The target was the VapC45 PIN-like domain-containing protein from Hyphomicrobiales.

Target sequence: MDRVLSAEGRWIVISSDWRITRNKAEYNAFRSSHLVGFFLSKGLYQSPLTKQIERVLALWQAIETQAGLVQGGAMFELSMTSTRVKQL

Starting nanobody, numbered sequentially along the chain: QVQLVESGGGLVQAGGSLRLSCAASGFTSNLLSMAWFRRAPGKEREFVAAILFFGSREFYTDSVKGRFTISRDHAKNTVSLQMNSLRPEDTAVYYCAAHAFRRGWRRYIVKAYWGQGTRVTVSA

Modelled complex:
């Protein structure tokens, strides 16, 4: 990633589709990508969109920090109450 | 070219007030929100406050609730942070962030854009 792309930040995937973590073909495809995924816990993805965004923003520094430390294909969980993201 | 420009930082006595502003320009994507983060010396950057551009929702970290108010100018992509009852522990570089998003099936992709920061120093 060149310096222009780094200055603009990285696109972060936020998902409620847990099949990616459980289905072998989908898992392998994601692991081969340049993306880093953050998966919403059940309580969170059943919440209104405004609550989901609130949690994403409250954890945004942790999200960016982890995304900068890991290779593409890494996966994490975001929860309603945790102050940290959990690597899957 | 996306730009975020912060202003309003400075030196203030404890108990005082400051108002920060952030103007956003050059966006080609829908903005989800604008936010303020801060970095105190020797610490990680932490969330302070955010405002959603739809739904009229504001969010604050616990340590600033009741003291800080985030607001936006509906005619412009500009947000402000009114900081009252300032304490020495509020001393930090304050960064404006804007979050753009793209929606897809059961997911969205979020990107943050960052300003260069404005320094706030609160003296005892």
């Amino acid at each position: 990633m060149d310096r222009v792309l780094s200055a603009e930040g990285r696109w972060i995937v936020i998902s409620s589709d847990w099949r990616i973590t459980r289905n072998k073909a989908e898992y392998n495809a994601f692991r081969s990508s340049h993306l880093v995924g953050f998966f919403l816990s059940k309580g969170l993805y059943q919440s209104p969109l405004t609550k989901q965004i609130e949690r994403v923003l409250a954890l945004w520094q942790a999200i960016e920090t982890q995304a900068g430390l890991v290779q593409g294909g890494a996966m994490f969980e975001l929860s309603m109450t945790s102050t940290r993201v959990k690597q899957l | 070219q996306v730009q975020l420009v912060e202003s309003g930082g400075g030196l203030v006595q404890a108990g005082g007030s400051l108002r920060l502003s952030c103007a956003a320009s050059g966006f080609t994507s829908n903005l989800l929100s604008m936010a303020w983060f801060r970095r105190a010396p020797g610490k990680e950057r932490e969330f302070v406050a955010a405002i959603l551009f739809f739904g009229s929702r504001e969010f604050y970290t616990d340590s600033v609730k009741g003291r800080f108010t985030i607001s936006r100018d509906h005619a412009k992509n500009t947000v402000s942070l009114q900081m009252n009852s300032l304490r020495p522990e509020d001393t930090a570089v304050y960064y404006c962030a804007a979050h753009a998003f793209r929606r897809g099936w059961r997911r969205y992709i979020v990107k943050a854009y960052w300003g260069q920061g404005t320094r706030v120093t609160v003296s005892a």

All structures and binding outcomes here are computed predictions, with no experiment behind them.

## Mutant 1: Val110Ala

Val110, in the nanobody's CDR3, made a backbone hydrogen bond with target Ile12 and rested against Trp60. Trimming it to alanine was predicted to strengthen binding, and this mutant became the template, the design on which to build. Alanine kept both contacts, while binder Ile109 gained target Val13 and the packing around target Ile53 shifted. The smaller side chain may have let the loop settle differently.

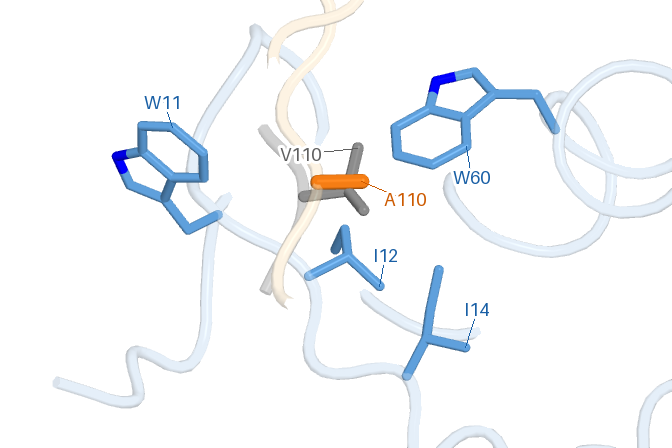
Val110Ala, with the old side chain in gray, the new one in orange, and target Trp11, Ile12, Ile14 and Trp60 in blue. Throughout, dashed lines are the polar contacts of just the one model drawn; some don't hold up in repeat predictions, and the text doesn't count them.

## Mutant 2: Ile109Tyr

Next door in CDR3, Ile109 lay against target Trp11, Ile12 and Val13. With tyrosine the modelled interaction got stronger, and the substitution was kept. The ring retained target Trp11 and Val13, reached Met1 and Leu5, and hydrogen-bonded to Asp2. A long aromatic with a polar tip seemed well suited to bridging the target's strand and N-terminal helix. Binder Arg106 also gained a salt bridge to target Glu26.

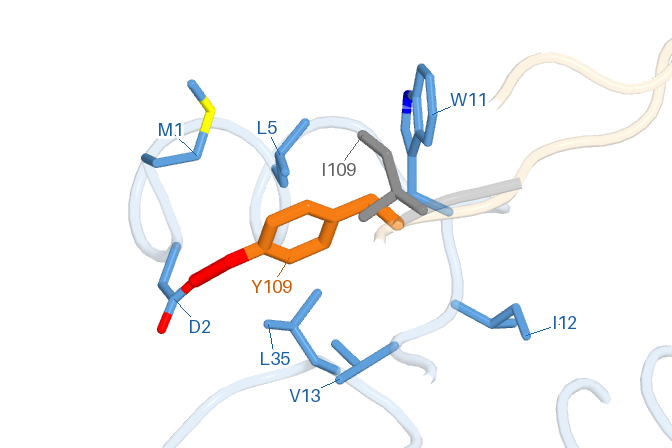
Ile109Tyr among target Met1, Asp2, Leu5, Trp11 and Val13.

## Mutant 3: Phe101Trp

Phe101 of CDR3 only grazed target Ile14, Ile53 and Val56. Tryptophan left predicted affinity about the same, so the template stood. The larger ring packed against target Ile53, Val56 and Leu57, but contacts elsewhere with Thr50 and Ile12 lapsed, perhaps cancelling the gain.

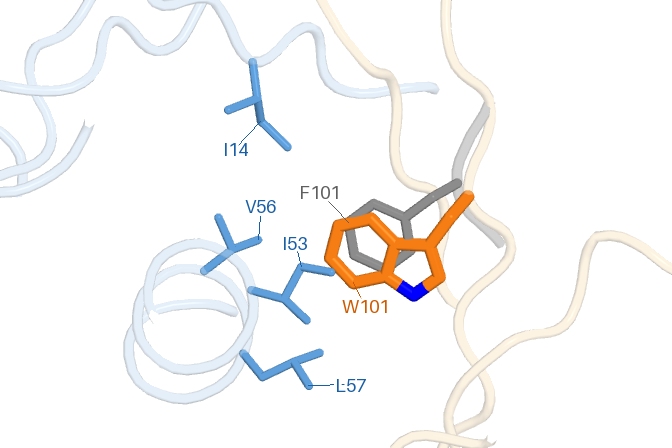
Phe101Trp beside target Ile14, Ile53, Val56 and Leu57.

## Mutant 4: Arg106Gly

Arg106 of CDR3 formed salt bridges with target Asp17 and Glu26, despite the nearby positive charge of Arg19, and a backbone hydrogen bond to Ser15. Glycine was predicted to be severely damaging. Only a glancing contact with target Ser15 remained. Losing the charge pairing probably mattered, and glycine may also have loosened the loop.

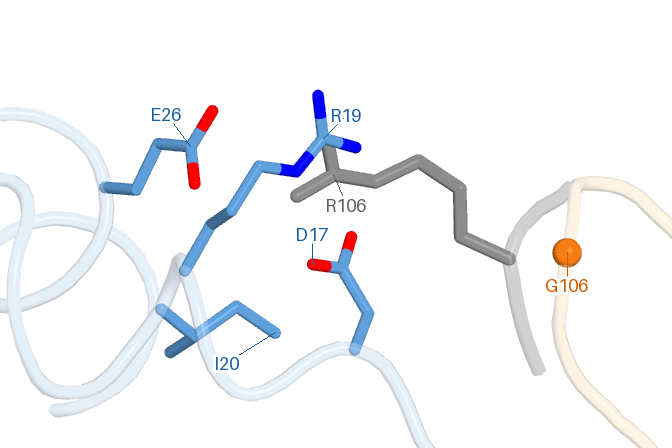
Arg106Gly with target Asp17, Arg19, Ile20 and Glu26.

## Mutant 5: His99Phe and Arg107Leu

In CDR3, His99 sat against target Leu57 and Trp60, while Arg107 touched target Val13 and formed a salt bridge with Asp2. The double mutant was inferior by the score. Both new side chains kept the packing, but the salt bridge went, as did the hydrogen bond from binder Arg106 to target Ser15. Those polar losses offered a plausible cause, though neither substitution could be blamed alone.

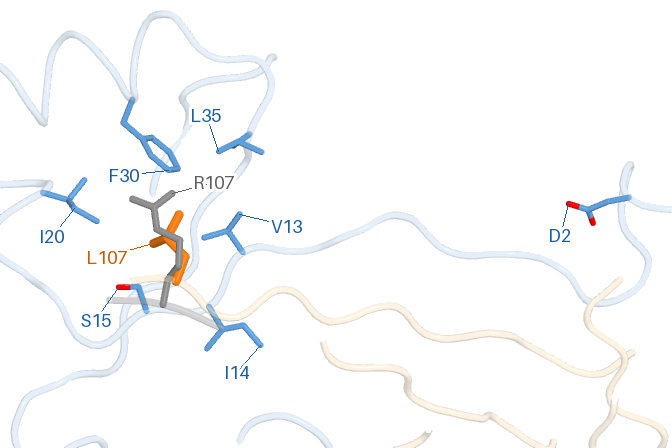
Arg107Leu near target Asp2, Val13 and Ser15.

## Mutant 6: Ala110Ile

Binder Ala110 touched target Ile12 and Trp60 and paired with the Ile12 backbone. Isoleucine was predicted to be tolerated without benefit, and the template kept alanine. The backbone bond and Trp60 contact persisted, and binder Tyr108 now leaned on target Ile14 and Leu49. There was apparently room for a branched side chain, so simple crowding was unlikely to explain alanine's earlier advantage over valine.

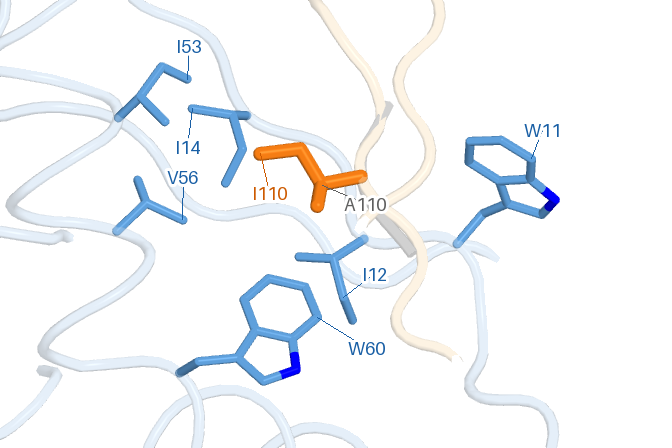
Ala110Ile facing target Ile12, Ile14, Val56 and Trp60.

## Mutant 7: Arg102Ala and Tyr109Phe

Arg102 of CDR3 lay on target Trp11, and binder Tyr109 spanned target Met1, Leu5, Trp11 and Val13 while hydrogen-bonding to Asp2. With both replaced, predicted affinity was much lower. Alanine still touched target Trp11, but phenylalanine, lacking the hydroxyl, lost Asp2 along with Met1 and Leu5. That suggested the hydroxyl anchored the ring, although removing the arginine could also have contributed.

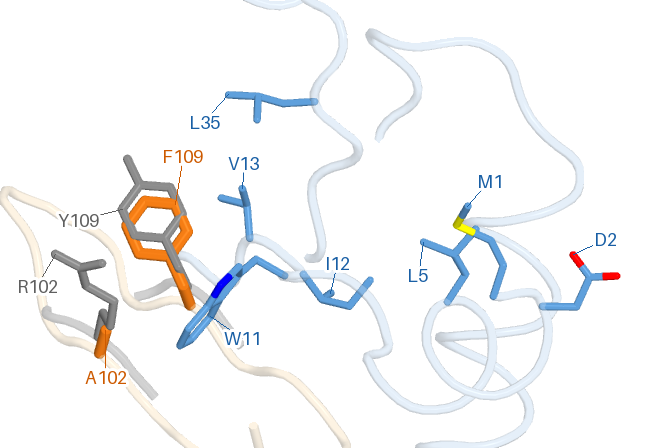
Tyr109Phe and Arg102Ala with target Met1, Asp2, Leu5, Trp11 and Val13.

## Mutant 8: Tyr108Leu

Tyr108 of CDR3 held target Ile14 through a hydrogen bond between their backbones. Leucine was predicted to weaken binding. That bond survived and no other contact changed, so the contacts left the loss unexplained.

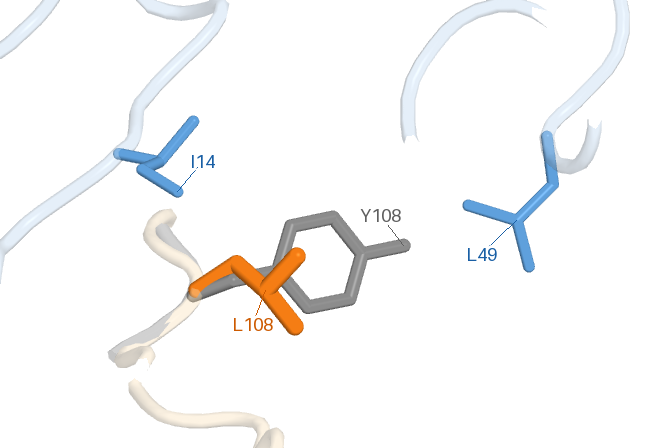
Tyr108Leu next to target Ile14 and Leu49.

## Mutant 9: Arg107Tyr

Binder Arg107, which paired with target Asp2 and touched Val13, was now replaced on its own. The modelled interaction got weaker. Tyrosine covered target Val13, Ser15 and Ile20 but could not form the salt bridge. As in the mutant carrying leucine here, packing seemed a poor substitute for charge.

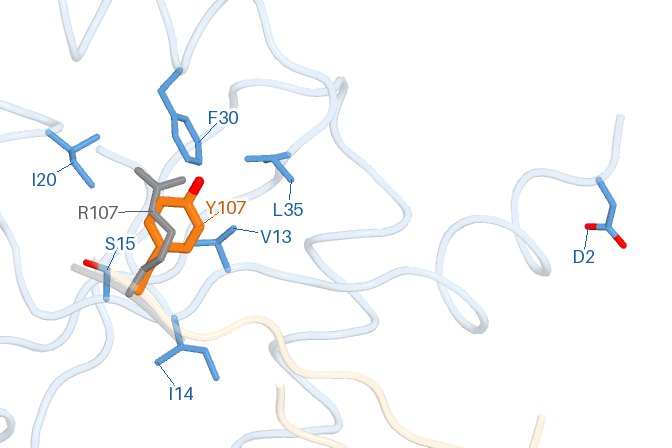
Arg107Tyr with target Asp2, Val13, Ser15 and Ile20.

## Mutant 10: Phe54Arg

In CDR2, Phe54 rested on Thr50 and Ile53 of a target helix. Arginine was about level by the score and was not adopted. It found no lasting partner, while binder Leu32 picked up target Ile53 and binder Phe101 met target Ile14. These neighbors may have made up for the missing ring.

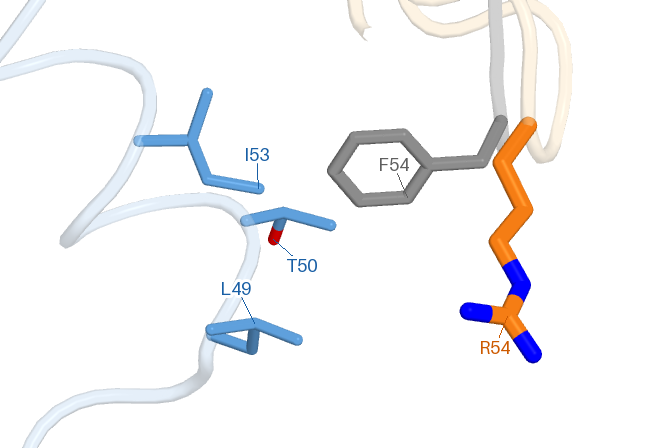
Phe54Arg near target Leu49, Thr50 and Ile53.

## Mutant 11: Phe59Asn and His99Met

Phe59 of CDR2 covered target Glu54 and Leu57, and binder His99 met target Leu57 and Trp60. Together the substitutions were predicted to weaken binding greatly. Methionine kept the histidine's partners, but asparagine merely brushed target Glu54, and packing elsewhere on Gln61, Thr50 and Ile12 was lost. Stripping an aromatic ring from the helix surface could have been costly, but so could losing the histidine.

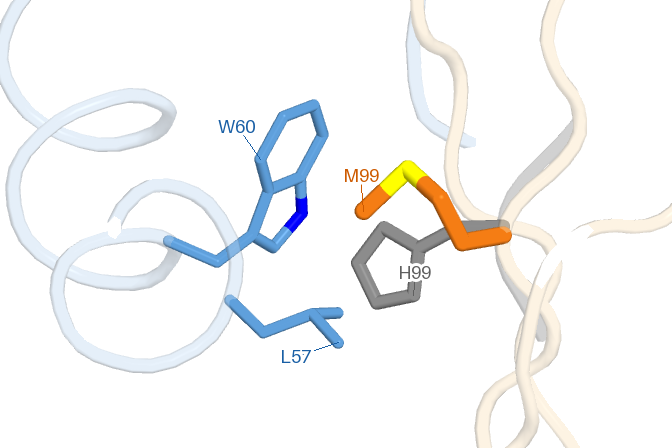
His99Met against target Leu57 and Trp60.

## Mutant 12: Tyr108Met and Ala110Ile

Binder Tyr108 and Ala110 paired with the backbones of target Ile14 and Ile12, respectively, and the alanine also lay against Ile12 and Trp60. The combination was predicted to be advantageous and became the template. Both backbone bonds held, the isoleucine packed against target Ile14 and Trp60, and binder Tyr109 reached target Leu35. Since Ala110Ile alone had been neutral, the gain appeared to need the change at 108, either by itself or in concert. A flexible methionine may have let its neighbors fit more closely.

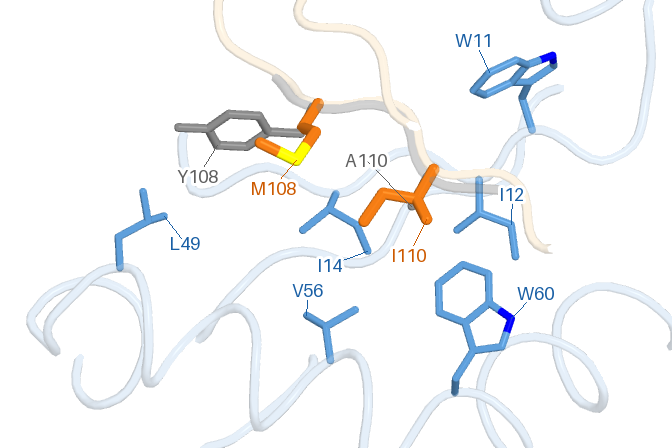
Tyr108Met and Ala110Ile with target Ile12, Ile14, Leu49 and Trp60.

## Mutant 13: Met108Leu

The binder's new Met108 engaged target Ile14 only through the main chain. Leucine made little difference to predicted affinity, and methionine stayed. The backbone bond was unchanged. Leucine had fallen short of tyrosine alongside Ala110, so the preference here may have depended on the residue at binder position 110.

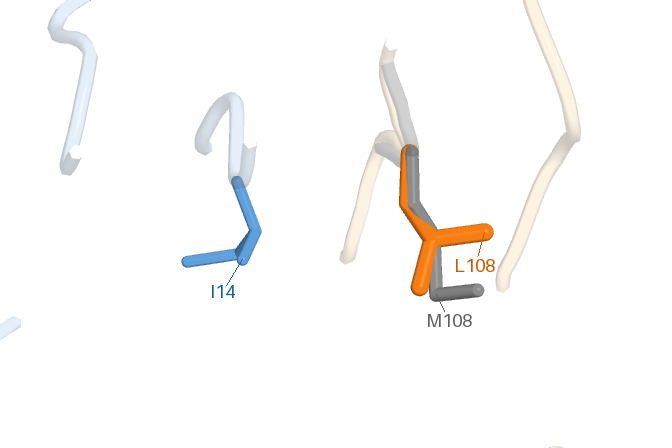
Met108Leu beside target Ile14.

## Mutant 14: Tyr109Val

Binder Tyr109 by now contacted target Met1, Leu5, Trp11, Val13 and Leu35, and hydrogen-bonded to Asp2. Valine was far inferior by the score. It reached only target Trp11, and the binder's salt bridges to target Glu26 and Asp2 disappeared. A new one from binder Lys111 to target Glu8 evidently did not compensate. The tyrosine probably helped position the loop as well as covering this patch.

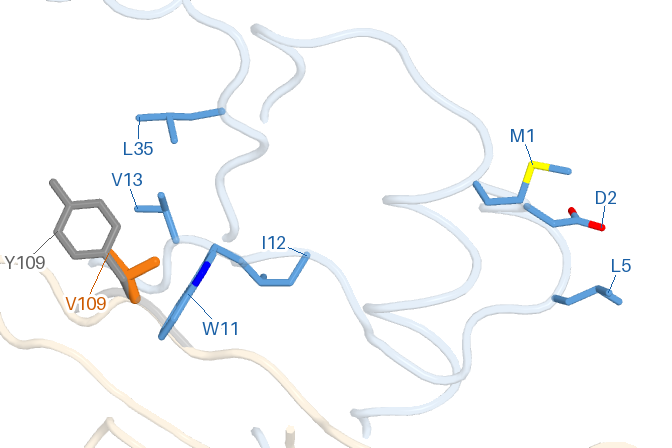
Tyr109Val among target Met1, Asp2, Leu5, Trp11, Val13 and Leu35.

## Mutant 15: Leu52Phe

Leu52 of CDR2 touched target Ile53. Predicted affinity was lower with phenylalanine. The ring spread across target Thr50, Ile53, Glu54 and Leu57, while binder Tyr109 lost target Leu35. The added bulk may have nudged the nanobody out of register, though the contacts gave no clear explanation.

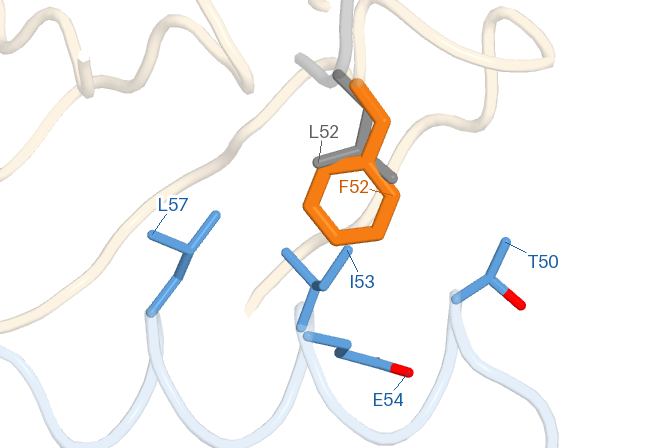
Leu52Phe against target Thr50, Ile53, Glu54 and Leu57.

## Mutant 16: Arg57Ser and Ile110Val

Arg57 of CDR2 scarcely reached target Thr50, whereas binder Ile110 bonded to the target's Ile12 backbone and packed against Ile14 and Trp60. The pair was predicted to be tolerated, with no gain, and the template was unchanged. Serine remained peripheral, valine gave up only target Ile14, and framework Arg45 gained a salt bridge to target Glu64. The contacts that mattered had presumably been preserved.

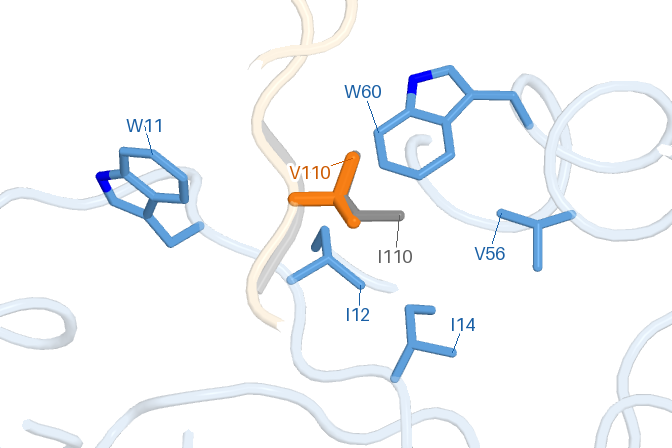
Ile110Val with target Ile12, Ile14, Val56 and Trp60.

## Mutant 17: Arg106His

Binder Arg106 still paired with target Asp17 and Glu26 and hydrogen-bonded to Ser15. With histidine the modelled interaction became weaker. The Ser15 bond and the packing on Asp17 remained, but both salt bridges were gone. Shorter and mostly uncharged, histidine seemed to do only part of arginine's job, consistent with a milder loss than glycine had caused.

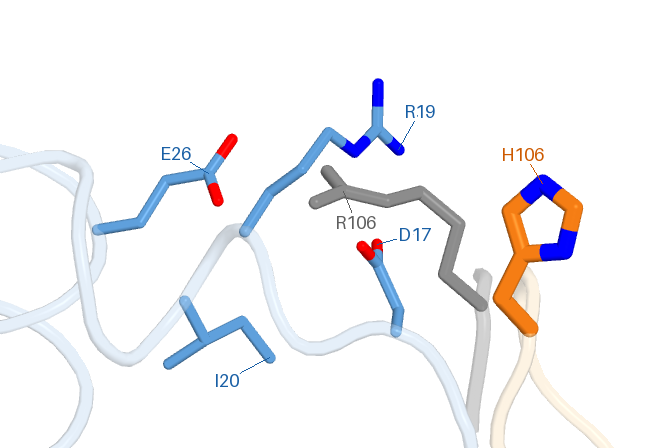
Arg106His near target Asp17, Arg19, Ile20 and Glu26.

## Mutant 18: Ala100Met and Ala112Tyr

In CDR3, Ala100 skimmed target Trp11 and Ala112 sat against target Trp60. Enlarging both was predicted to be highly damaging. Methionine gained nothing, tyrosine contacted target Ile12, Trp60 and Glu64, and binder Leu52 lost target Ile53. Either bulky residue might have distorted the loop or its seating, but their effects could not be separated.

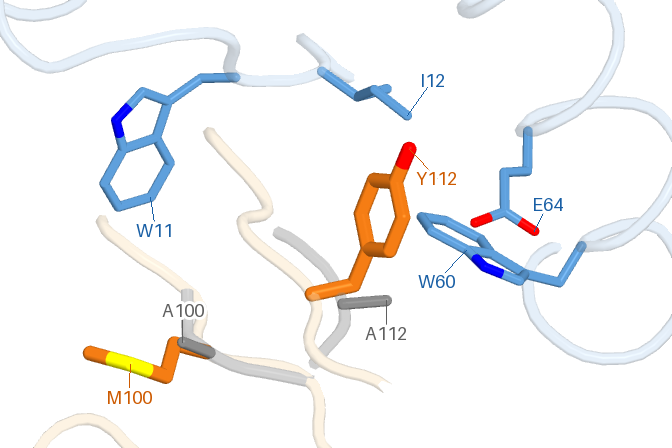
Ala100Met and Ala112Tyr with target Trp11, Ile12, Trp60 and Glu64.

## Mutant 19: His99Trp

Binder His99 lay against target Leu57 and Trp60. Tryptophan lowered predicted affinity sharply. It touched the same residues, while framework Arg45 exchanged packing on target Gln61 for a salt bridge to Glu64. These modest changes hardly accounted for the loss. With phenylalanine and methionine also appearing in inferior mutants, the site may have favored histidine's compact, polar ring.

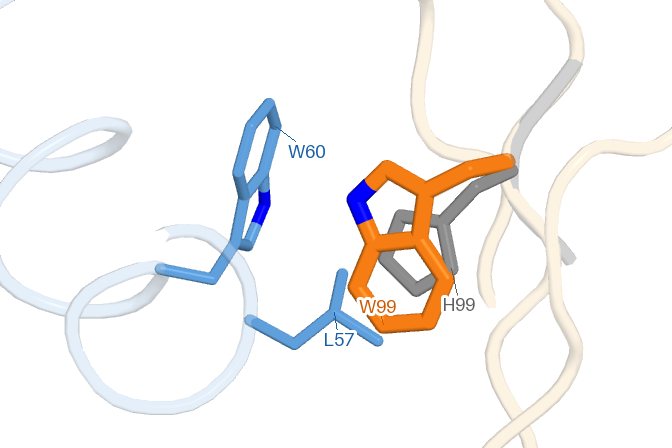
His99Trp beside target Leu57 and Trp60.

## The final design and what the target wanted

The best design was mutant 12, which differed from the start by Tyr108Met, Ile109Tyr and Val110Ile. It was far superior to the start by the score, and its interface was predicted with confidence.

Final sequence: QVQLVESGGGLVQAGGSLRLSCAASGFTSNLLSMAWFRRAPGKEREFVAAILFFGSREFYTDSVKGRFTISRDHAKNTVSLQMNSLRPEDTAVYYCAAHAFRRGWRRMYIKAYWGQGTRVTVSA

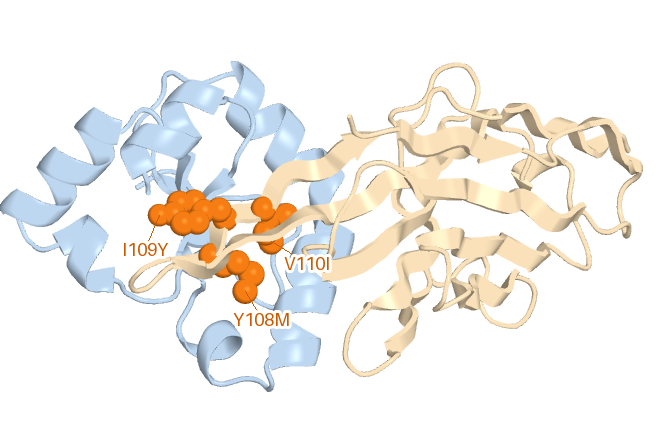
The final complex, with the target in pale blue, the binder in pale orange and the side chains that differ from the start as orange spheres.

The predictions favored a CDR3 whose backbone at 108 and 110 paired with target Ile14 and Ile12. Side chains there had some latitude, with methionine or leucine at 108 working well beside isoleucine at 110. Position 109 called for tyrosine, covering the hydrophobic patch around target Trp11 and bonding to Asp2. Arginines were preferred at binder 106, facing target Asp17 and Glu26, and at 107, facing target Asp2.

Along the target helix bearing Ile53, Leu57 and Trp60, the models favored keeping binder Leu52 and His99, while Phe54 was replaceable. Double mutants suggested, less firmly, keeping an aromatic at binder 59 and small residues at 100 and 112. The changes to avoid were removing either arginine's charge, shortening Tyr109 and adding bulk at 52 or 99, since extra contacts alone did not ensure stronger predicted binding.